Mutating a minibinder against a Mucilaginibacter flavodoxin domain-containing protein

The target is a flavodoxin domain-containing protein from Mucilaginibacter: MKGIIIYKGKYGATAQYAAWLAEALCLPVIDVDQRAPGDLSAYDYVIIGSPVYVGKLLLRDWLHKNASMLQGKKVFLFIVSSAADGDKPRQEAVIKANIPDELARDYSIYFARGRVIVNKLSWTDKLIVKIGAFLEKDPQKKAVMRRGFDGMKRENINSLIKSVLQYSNSEALL

The starting binder is: SKEYYKEFFELLEEFLEGVKEQIKEIKKKAKKDDDDDKEDLKKALKELKESLDNMLEAFLAALKKILKEEKKQ

Modelled complex:
Amino acid sequence: MKGIIIYKGKYGATAQYAAWLAEALCLPVIDVDQRAPGDLSAYDYVIIGSPVYVGKLLLRDWLHKNASMLQGKKVFLFIVSSAADGDKPRQEAVIKANIPDELARDYSIYFARGRVIVNKLSWTDKLIVKIGAFLEKDPQKKAVMRRGFDGMKRENINSLIKSVLQYSNSEALL
Amino acid sequence: SKEYYKEFFELLEEFLEGVKEQIKEIKKKAKKDDDDDKEDLKKALKELKESLDNMLEAFLAALKKILKEEKKQ
């Protein structure tokens, strides 16, 4: 089976996960902001990556425009979000707001922790983080939002890697 | 209370100052009569529009929180 990794990122976390997936799975990688992935007819499965900002997948518009090209292919979607730590209601809210129900049933969806390096944020994203901290009642969570965090680990994508290998090798097993 | 409103308005002032700085940069690009600068201008305007939309959503959420706190007095 042939696969490809396609992602859209803003600050580098999604790109890093895409690079780690490419190393582990020996797959080509496309950043949709650098080039179009072209005709996907050569690929049996697609791994798609995006962060979430203010409840919206960064690659949401790309996903909707290209849904027909993805039909008949196995889709693995990884979402870079603070919801990754077992916040299932928030995970389901992200999926419902961004992915049509008929597509979401067929996708294998994974969440991975990202990172926030505050001094590298755009001025508008810094301000959004400040507003979010203003709204947060828990002093410890508020402090984390203001200083930033790095939750990136190679192990965060282990279950995704395992599922892709199980899928891609299932046709080789009788 | 009073500190809650002070922080809210400080965030709003910071937003308005940021918009003013972006407008200055857009005006600088508009004065350059160069095709590359015209494409940069279009990108800057698109990014500003998206940023304003996101900021409006964030400030509306903050305002709703303030109004809920006032009702609980």

All structures here are computed, so every effect on binding is a prediction rather than a measurement.

The first variant carries L11F and A58F, and my prediction is that it strengthens binding. On the binder's first helix, Phe11 covers the same target residues as the leucine did: Leu127, Lys130, Ile131 and Phe134. On the second helix, Ala58 reached only the target's Ile131, whereas Phe58 also meets Val54, Ile128 and Gly132. The rings probably cover this greasy surface more fully, though their contributions can't be separated. This becomes the running best.

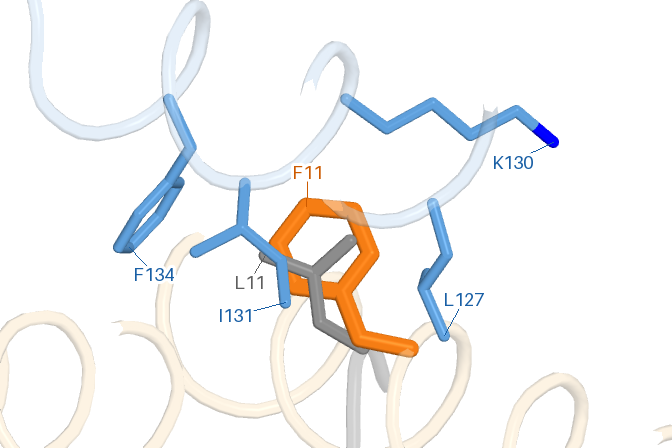
L11F beside target Leu127, Lys130, Ile131 and Phe134, with the old side chain gray, the new one orange and the target's residues blue. Dashes in these pictures mark polar contacts in a single prediction; the text goes by what most predictions agree on, which may be fewer bonds.

The predicted effect of Y4F, E7M and Q22L, judged against the running best, is a large reduction in binding, with no dependable placement on the target. All three remove polar groups from the first helix. Binder Glu7 had a salt bridge to target Arg146, and binder Gln22 a hydrogen bond to target Trp123. Neither replacement can make those bonds, which may matter more than the hydroxyl lost beside target Phe134.

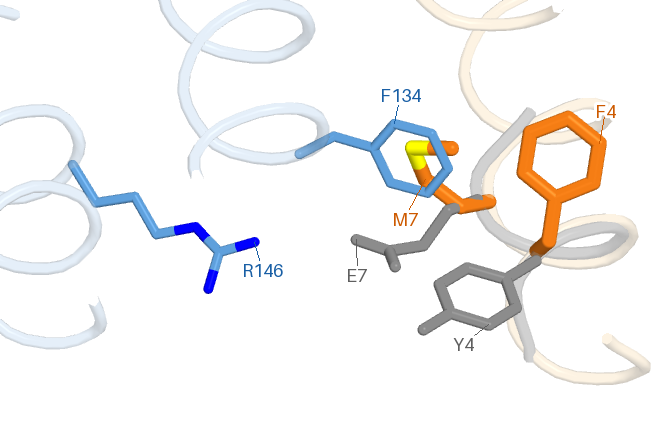
E7M and Y4F laid onto the earlier design's pose, near target Phe134 and Arg146.

The modelled effect of E7L, F11L and M55W is strongly detrimental, and the binding pose is uncertain. The acid facing target Arg146 goes again, and position 11 reverts to leucine. Binder Met55 lay against target Thr124, Leu127 and Ile128, where a rigid indole may be too bulky.

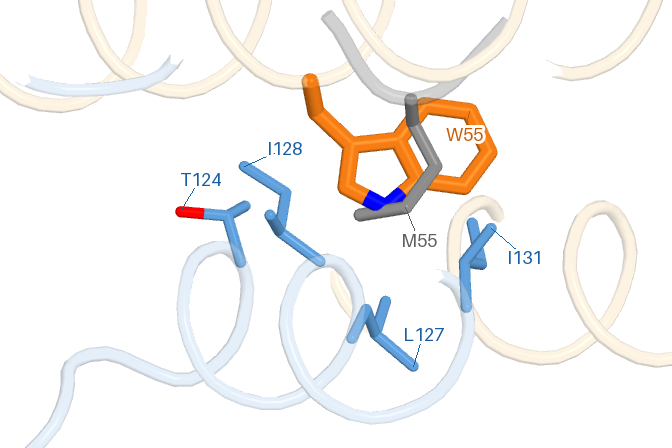
M55W with target Thr124, Leu127, Ile128 and Ile131.

With F15E, N54D and I66V in place, the target is predicted to be engaged far worse than by the running best, and no convincing complex emerges. Binder Asn54 and Ile66 only grazed the target, but Phe15 rested on its Trp123 and Leu127. My main suspect is therefore the charge placed against that nonpolar pair.

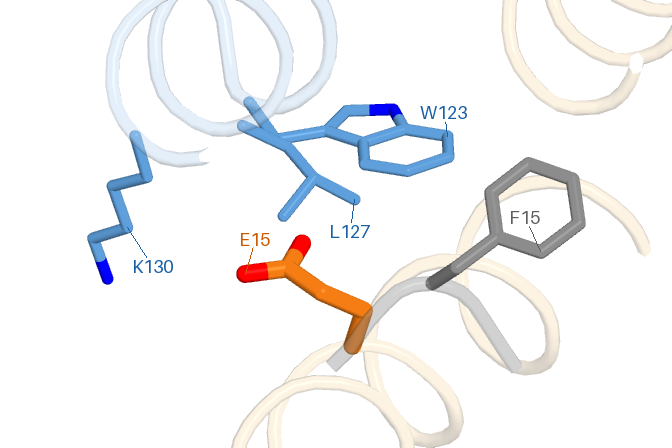
F15E superimposed on the earlier design's pose, with target Trp123, Leu127 and Lys130.

For E7L, F15M and F59S, the predicted outcome is a large loss of affinity, again without a reliable pose. Besides giving up the salt bridge, the binder loses two rings: Phe15, and Phe59, which touched target Leu127 and Ile131. Serine is a poor stand-in on a hydrophobic face, but any of the three could be responsible.

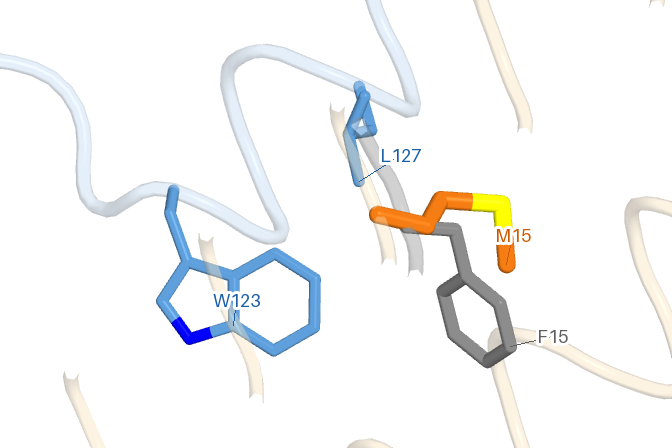
M­utation F15M next to target Trp123 and Leu127.

Checking F11N, A61R and A62V, the expected affinity comes out about level. Binder Asn11 keeps target Leu127 and Ile131 but lets go of Lys130 and Phe134. Binder Arg61 hydrogen bonds to the backbone of target Val54, and Val62 sits on target Ile131 and Leu135. These gains may offset the missing ring. The running best stays.

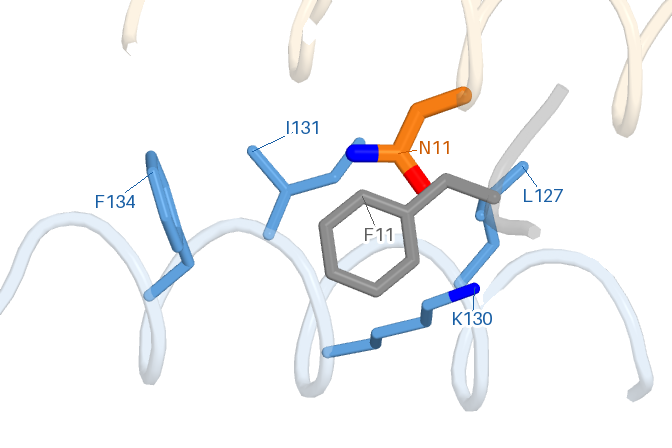
F11N among target Leu127, Lys130, Ile131 and Phe134.

My prediction is that F11Y with I66L weakens binding severely, as the pair yields no trustworthy pose. Binder Ile66 only brushed target Phe134, while Phe11 is central. The added hydroxyl might not fit at the tip of that ring, though there are no new contacts to confirm it.

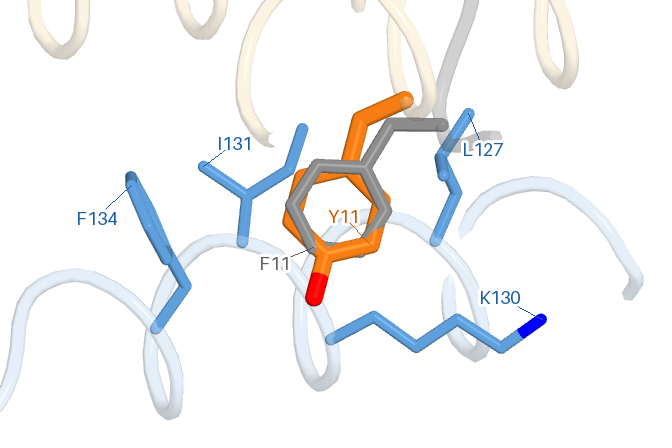
F11Y with target Leu127, Lys130, Ile131 and Phe134.

The computed effect of Y4D and F58L, against the running best, is roughly neutral. Binder Asp4 still touches target Phe134, and Leu58 holds target Val54, Ile128 and Ile131 while losing Gly132. Neither position seems to need an aromatic ring, but the mutations are not carried forward.

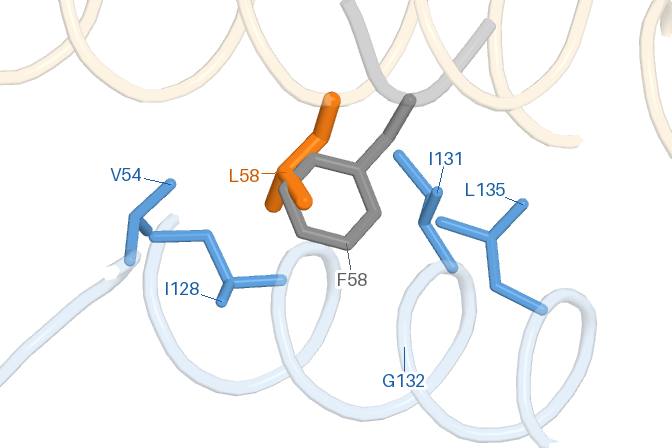
F58L facing target Val54, Ile128, Ile131, Gly132 and Leu135.

The predicted effect of Q22E, M55L and I66L is strongly favorable. Binder Glu22 keeps the hydrogen bond to target Trp123, and a carboxylate is a good acceptor for an indole NH. Leu55 retains the methionine's contacts with target Thr124, Leu127 and Ile128 and adds Trp123, which binder Leu52 now touches too. Leu66 makes no lasting contact. A snugger fit around the tryptophan is my inference, and all three mutations enter the running best.

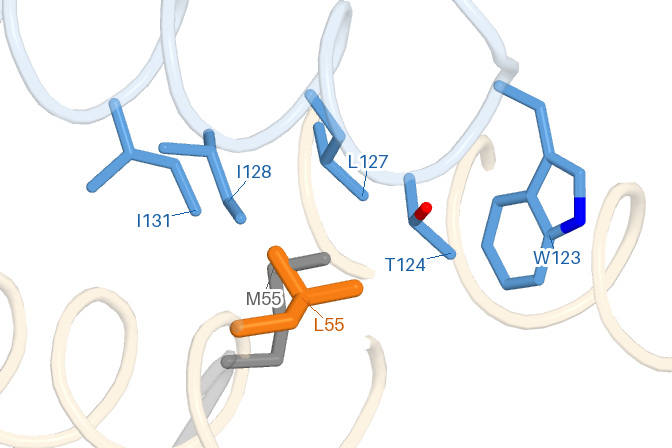
M55L with target Trp123, Thr124, Leu127, Ile128 and Ile131.

With Y4R, E14Y and L48F in place, the target is modelled as engaged about as well as by the running best, which stays. Binder Tyr14 gives up the glutamate's salt bridge to target Lys130 but adds packing on Trp123. Phe48 also reaches that tryptophan, while binder Leu52 leaves it. Arg4 remains on target Phe134, close to the like charge of Lys142. The trades appear to cancel.

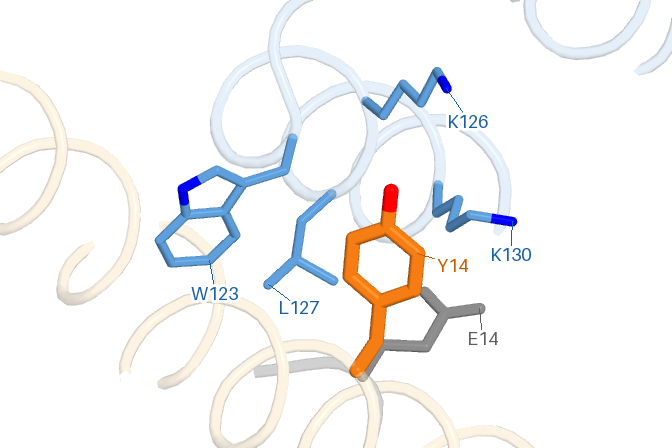
E14Y near target Trp123, Lys126, Leu127 and Lys130.

For F11I, E14Q and L55W, the predicted outcome is a steep loss of affinity. Binder Ile11 no longer reaches target Leu127 or Phe134, and Gln14 reduces the salt bridge with target Lys130 to a hydrogen bond. Trp55 shifts to target Ile128 and Ile131, abandoning Trp123, Thr124 and Leu127. The larger side chain seems unable to settle where leucine did.

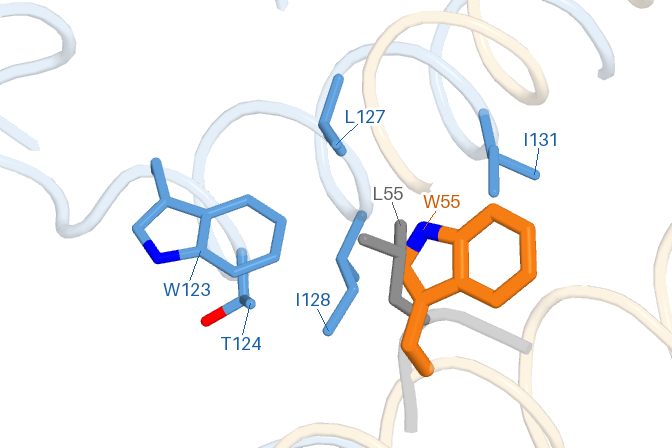
L55W with target Trp123, Thr124, Leu127, Ile128 and Ile131.

Checking F11I, N54L and F58W, the expected affinity is sharply down. Binder Leu54 adds target Ile128, and Trp58 keeps the phenylalanine's partners. However, Ile11 again misses target Leu127 and Phe134, and binder Phe59 comes off Leu127. The repeated pattern makes me suspect the beta-branched isoleucine, although the tryptophan could contribute.

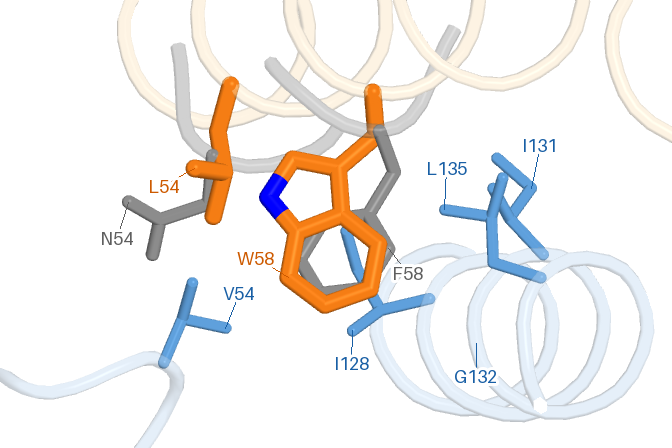
F58W and N54L beside target Val54, Ile128, Ile131, Gly132 and Leu135.

My prediction is that E14D with E22R weakens binding considerably. Binder Asp14 preserves the salt bridge to target Lys130 and the contact with Leu127. Arg22, though, only skims target Trp123, and its side chain cannot accept the hydrogen bond that glutamate did. That is the clearest loss, but the shorter aspartate may cost something too.

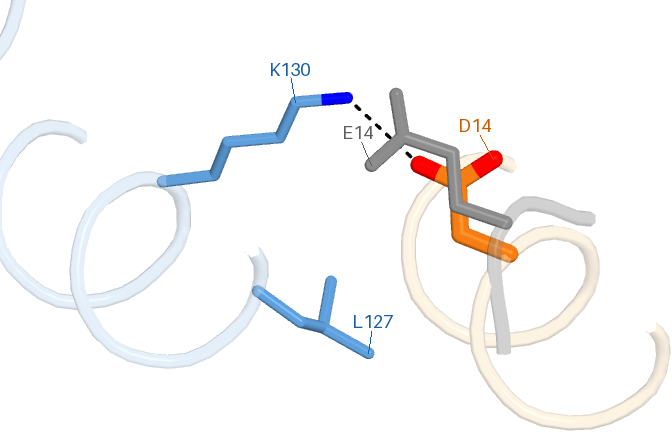
E14D with target Leu127 and Lys130.

The predicted effect of G18L, V19I and A62L, relative to the running best, is a large reduction, with no settled pose. Binder Gly18 and Val19 border target Trp123, and Ala62 lies against target Phe134. Each mutation adds bulk, so crowding is plausible, even though the earlier variant with Val62 held up.

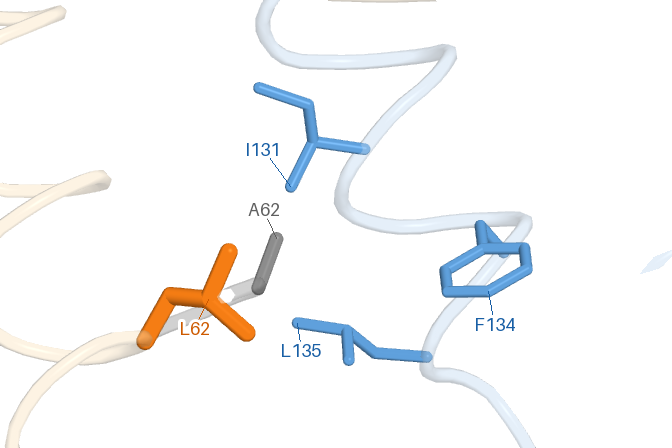
A62L near target Ile131, Phe134 and Leu135.

The modelled effect of F11V, E22F and L55F is very unfavorable, and the binder cannot be placed with confidence. Val11 is short and beta-branched, Phe22 removes the acceptor for target Trp123, and Phe55 puts a ring where leucine fitted against target Thr124 and its neighbors. Each echoes an earlier losing variant, so I can't single one out.

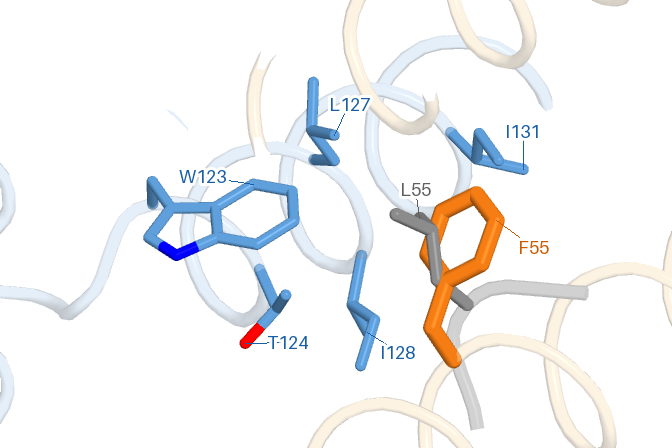
L55F among target Trp123, Thr124, Leu127, Ile128 and Ile131.

With N54I, F58L and F59L in place, the target is predicted to be engaged about as well as by the running best. Binder Leu58 loses target Val54 and Gly132, and Leu59 keeps only Ile131, while Ile54 adds Ile128. This stretch of the second helix apparently tolerates a reshuffling of nonpolar side chains. None of it is kept.

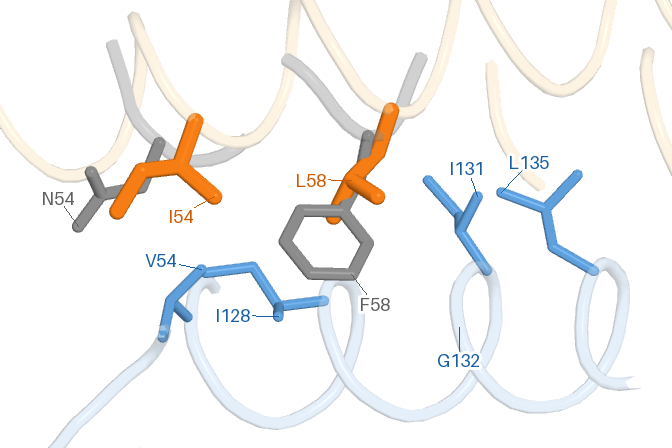
F58L and N54I with target Val54, Ile128, Ile131, Gly132 and Leu135.

For E14D and F58W, the predicted outcome is a loss of affinity. Binder Asp14 again holds its salt bridge. Trp58 trades target Val54 for Leu135, which binder Ala61 stops touching. The contacts don't clearly explain the drop, and both mutations have appeared in other losing variants.

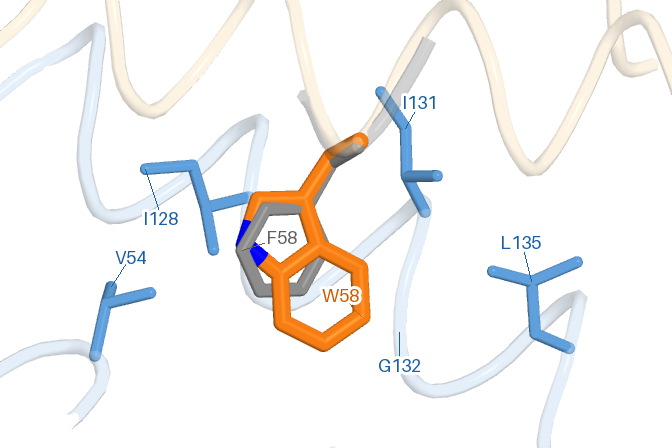
F58W facing target Val54, Ile128, Ile131, Gly132 and Leu135.

Checking Y4R, E14Y and K65Q, the expected affinity is up. Binder Arg4 hydrogen bonds to the backbone of target Phe134, as Lys65 did before, while Gln65 keeps only target Leu135. Tyr14 leaves target Lys130 and lies on Trp123 and Leu127, and binder Leu66 gains target Phe134. Y4R and E14Y were neutral alongside L48F, so the difference lies in adding K65Q, keeping Leu48, or both. Removing a positive charge near this lysine-rich part of the target may help. All three are kept.

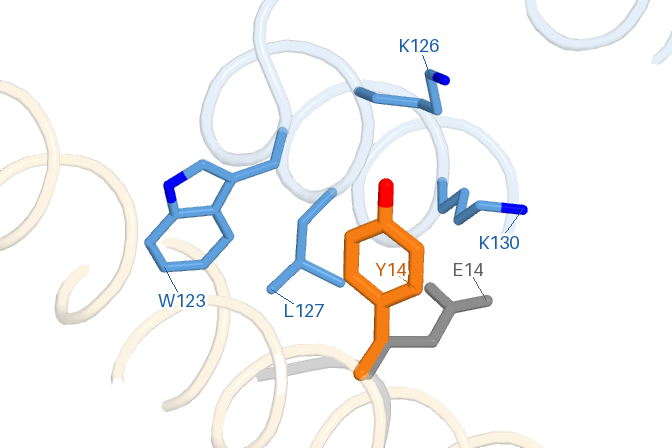
E14Y with target Trp123, Lys126, Leu127 and Lys130.

That variant is the best overall and is predicted to bind far better than the start, with a confidently modelled interface. It carries Y4R, L11F, E14Y, Q22E, M55L, A58F, K65Q and I66L.

Its sequence is: SKERYKEFFEFLEYFLEGVKEEIKEIKKKAKKDDDDDKEDLKKALKELKESLDNLLEFFLAALKQLLKEEKKQ

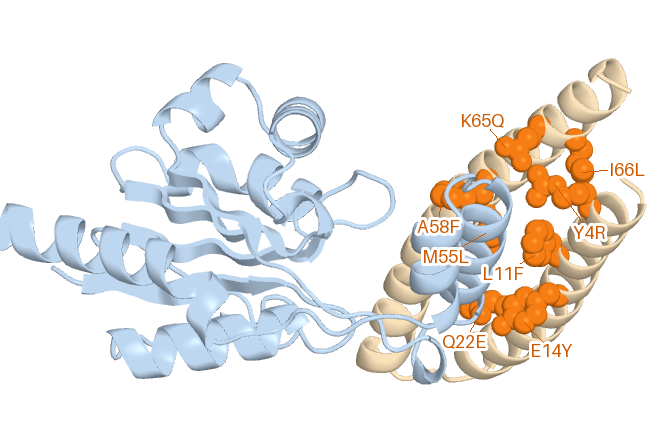
The whole final complex, with the target pale blue, the binder pale orange and side chains that differ from the start as orange spheres.

The predictions favor two binder helices covering the target's hydrophobic helical face from Trp123 to Leu135. Binder positions 11, 15, 55, 58 and 59 carry the core. Phenylalanine suits 11 and 15, although asparagine at 11 was tolerated in one combination. Leucine suits 55, and either phenylalanine or leucine serves at 58 and 59. Around that core, the favored design has a hydrogen bond acceptor at 22 for target Trp123, glutamate at 7 for target Arg146, tyrosine at 14, and Arg4 with Gln65 by target Phe134 and Leu135. Binder Lys43, Lys46 and Glu50 add salt bridges to target Asp33, Asp61 and Lys56, respectively, but were never varied.

The predictions disfavor aromatics at 55, tryptophan at 58, tyrosine or beta-branched residues at 11, aspartate at 14, replacing Glu7 or Phe15, losing the acceptor at 22, and enlarging 18, 19 and 62 together. Since the mutations always came in groups, these are recurring or suggestive patterns rather than isolated effects.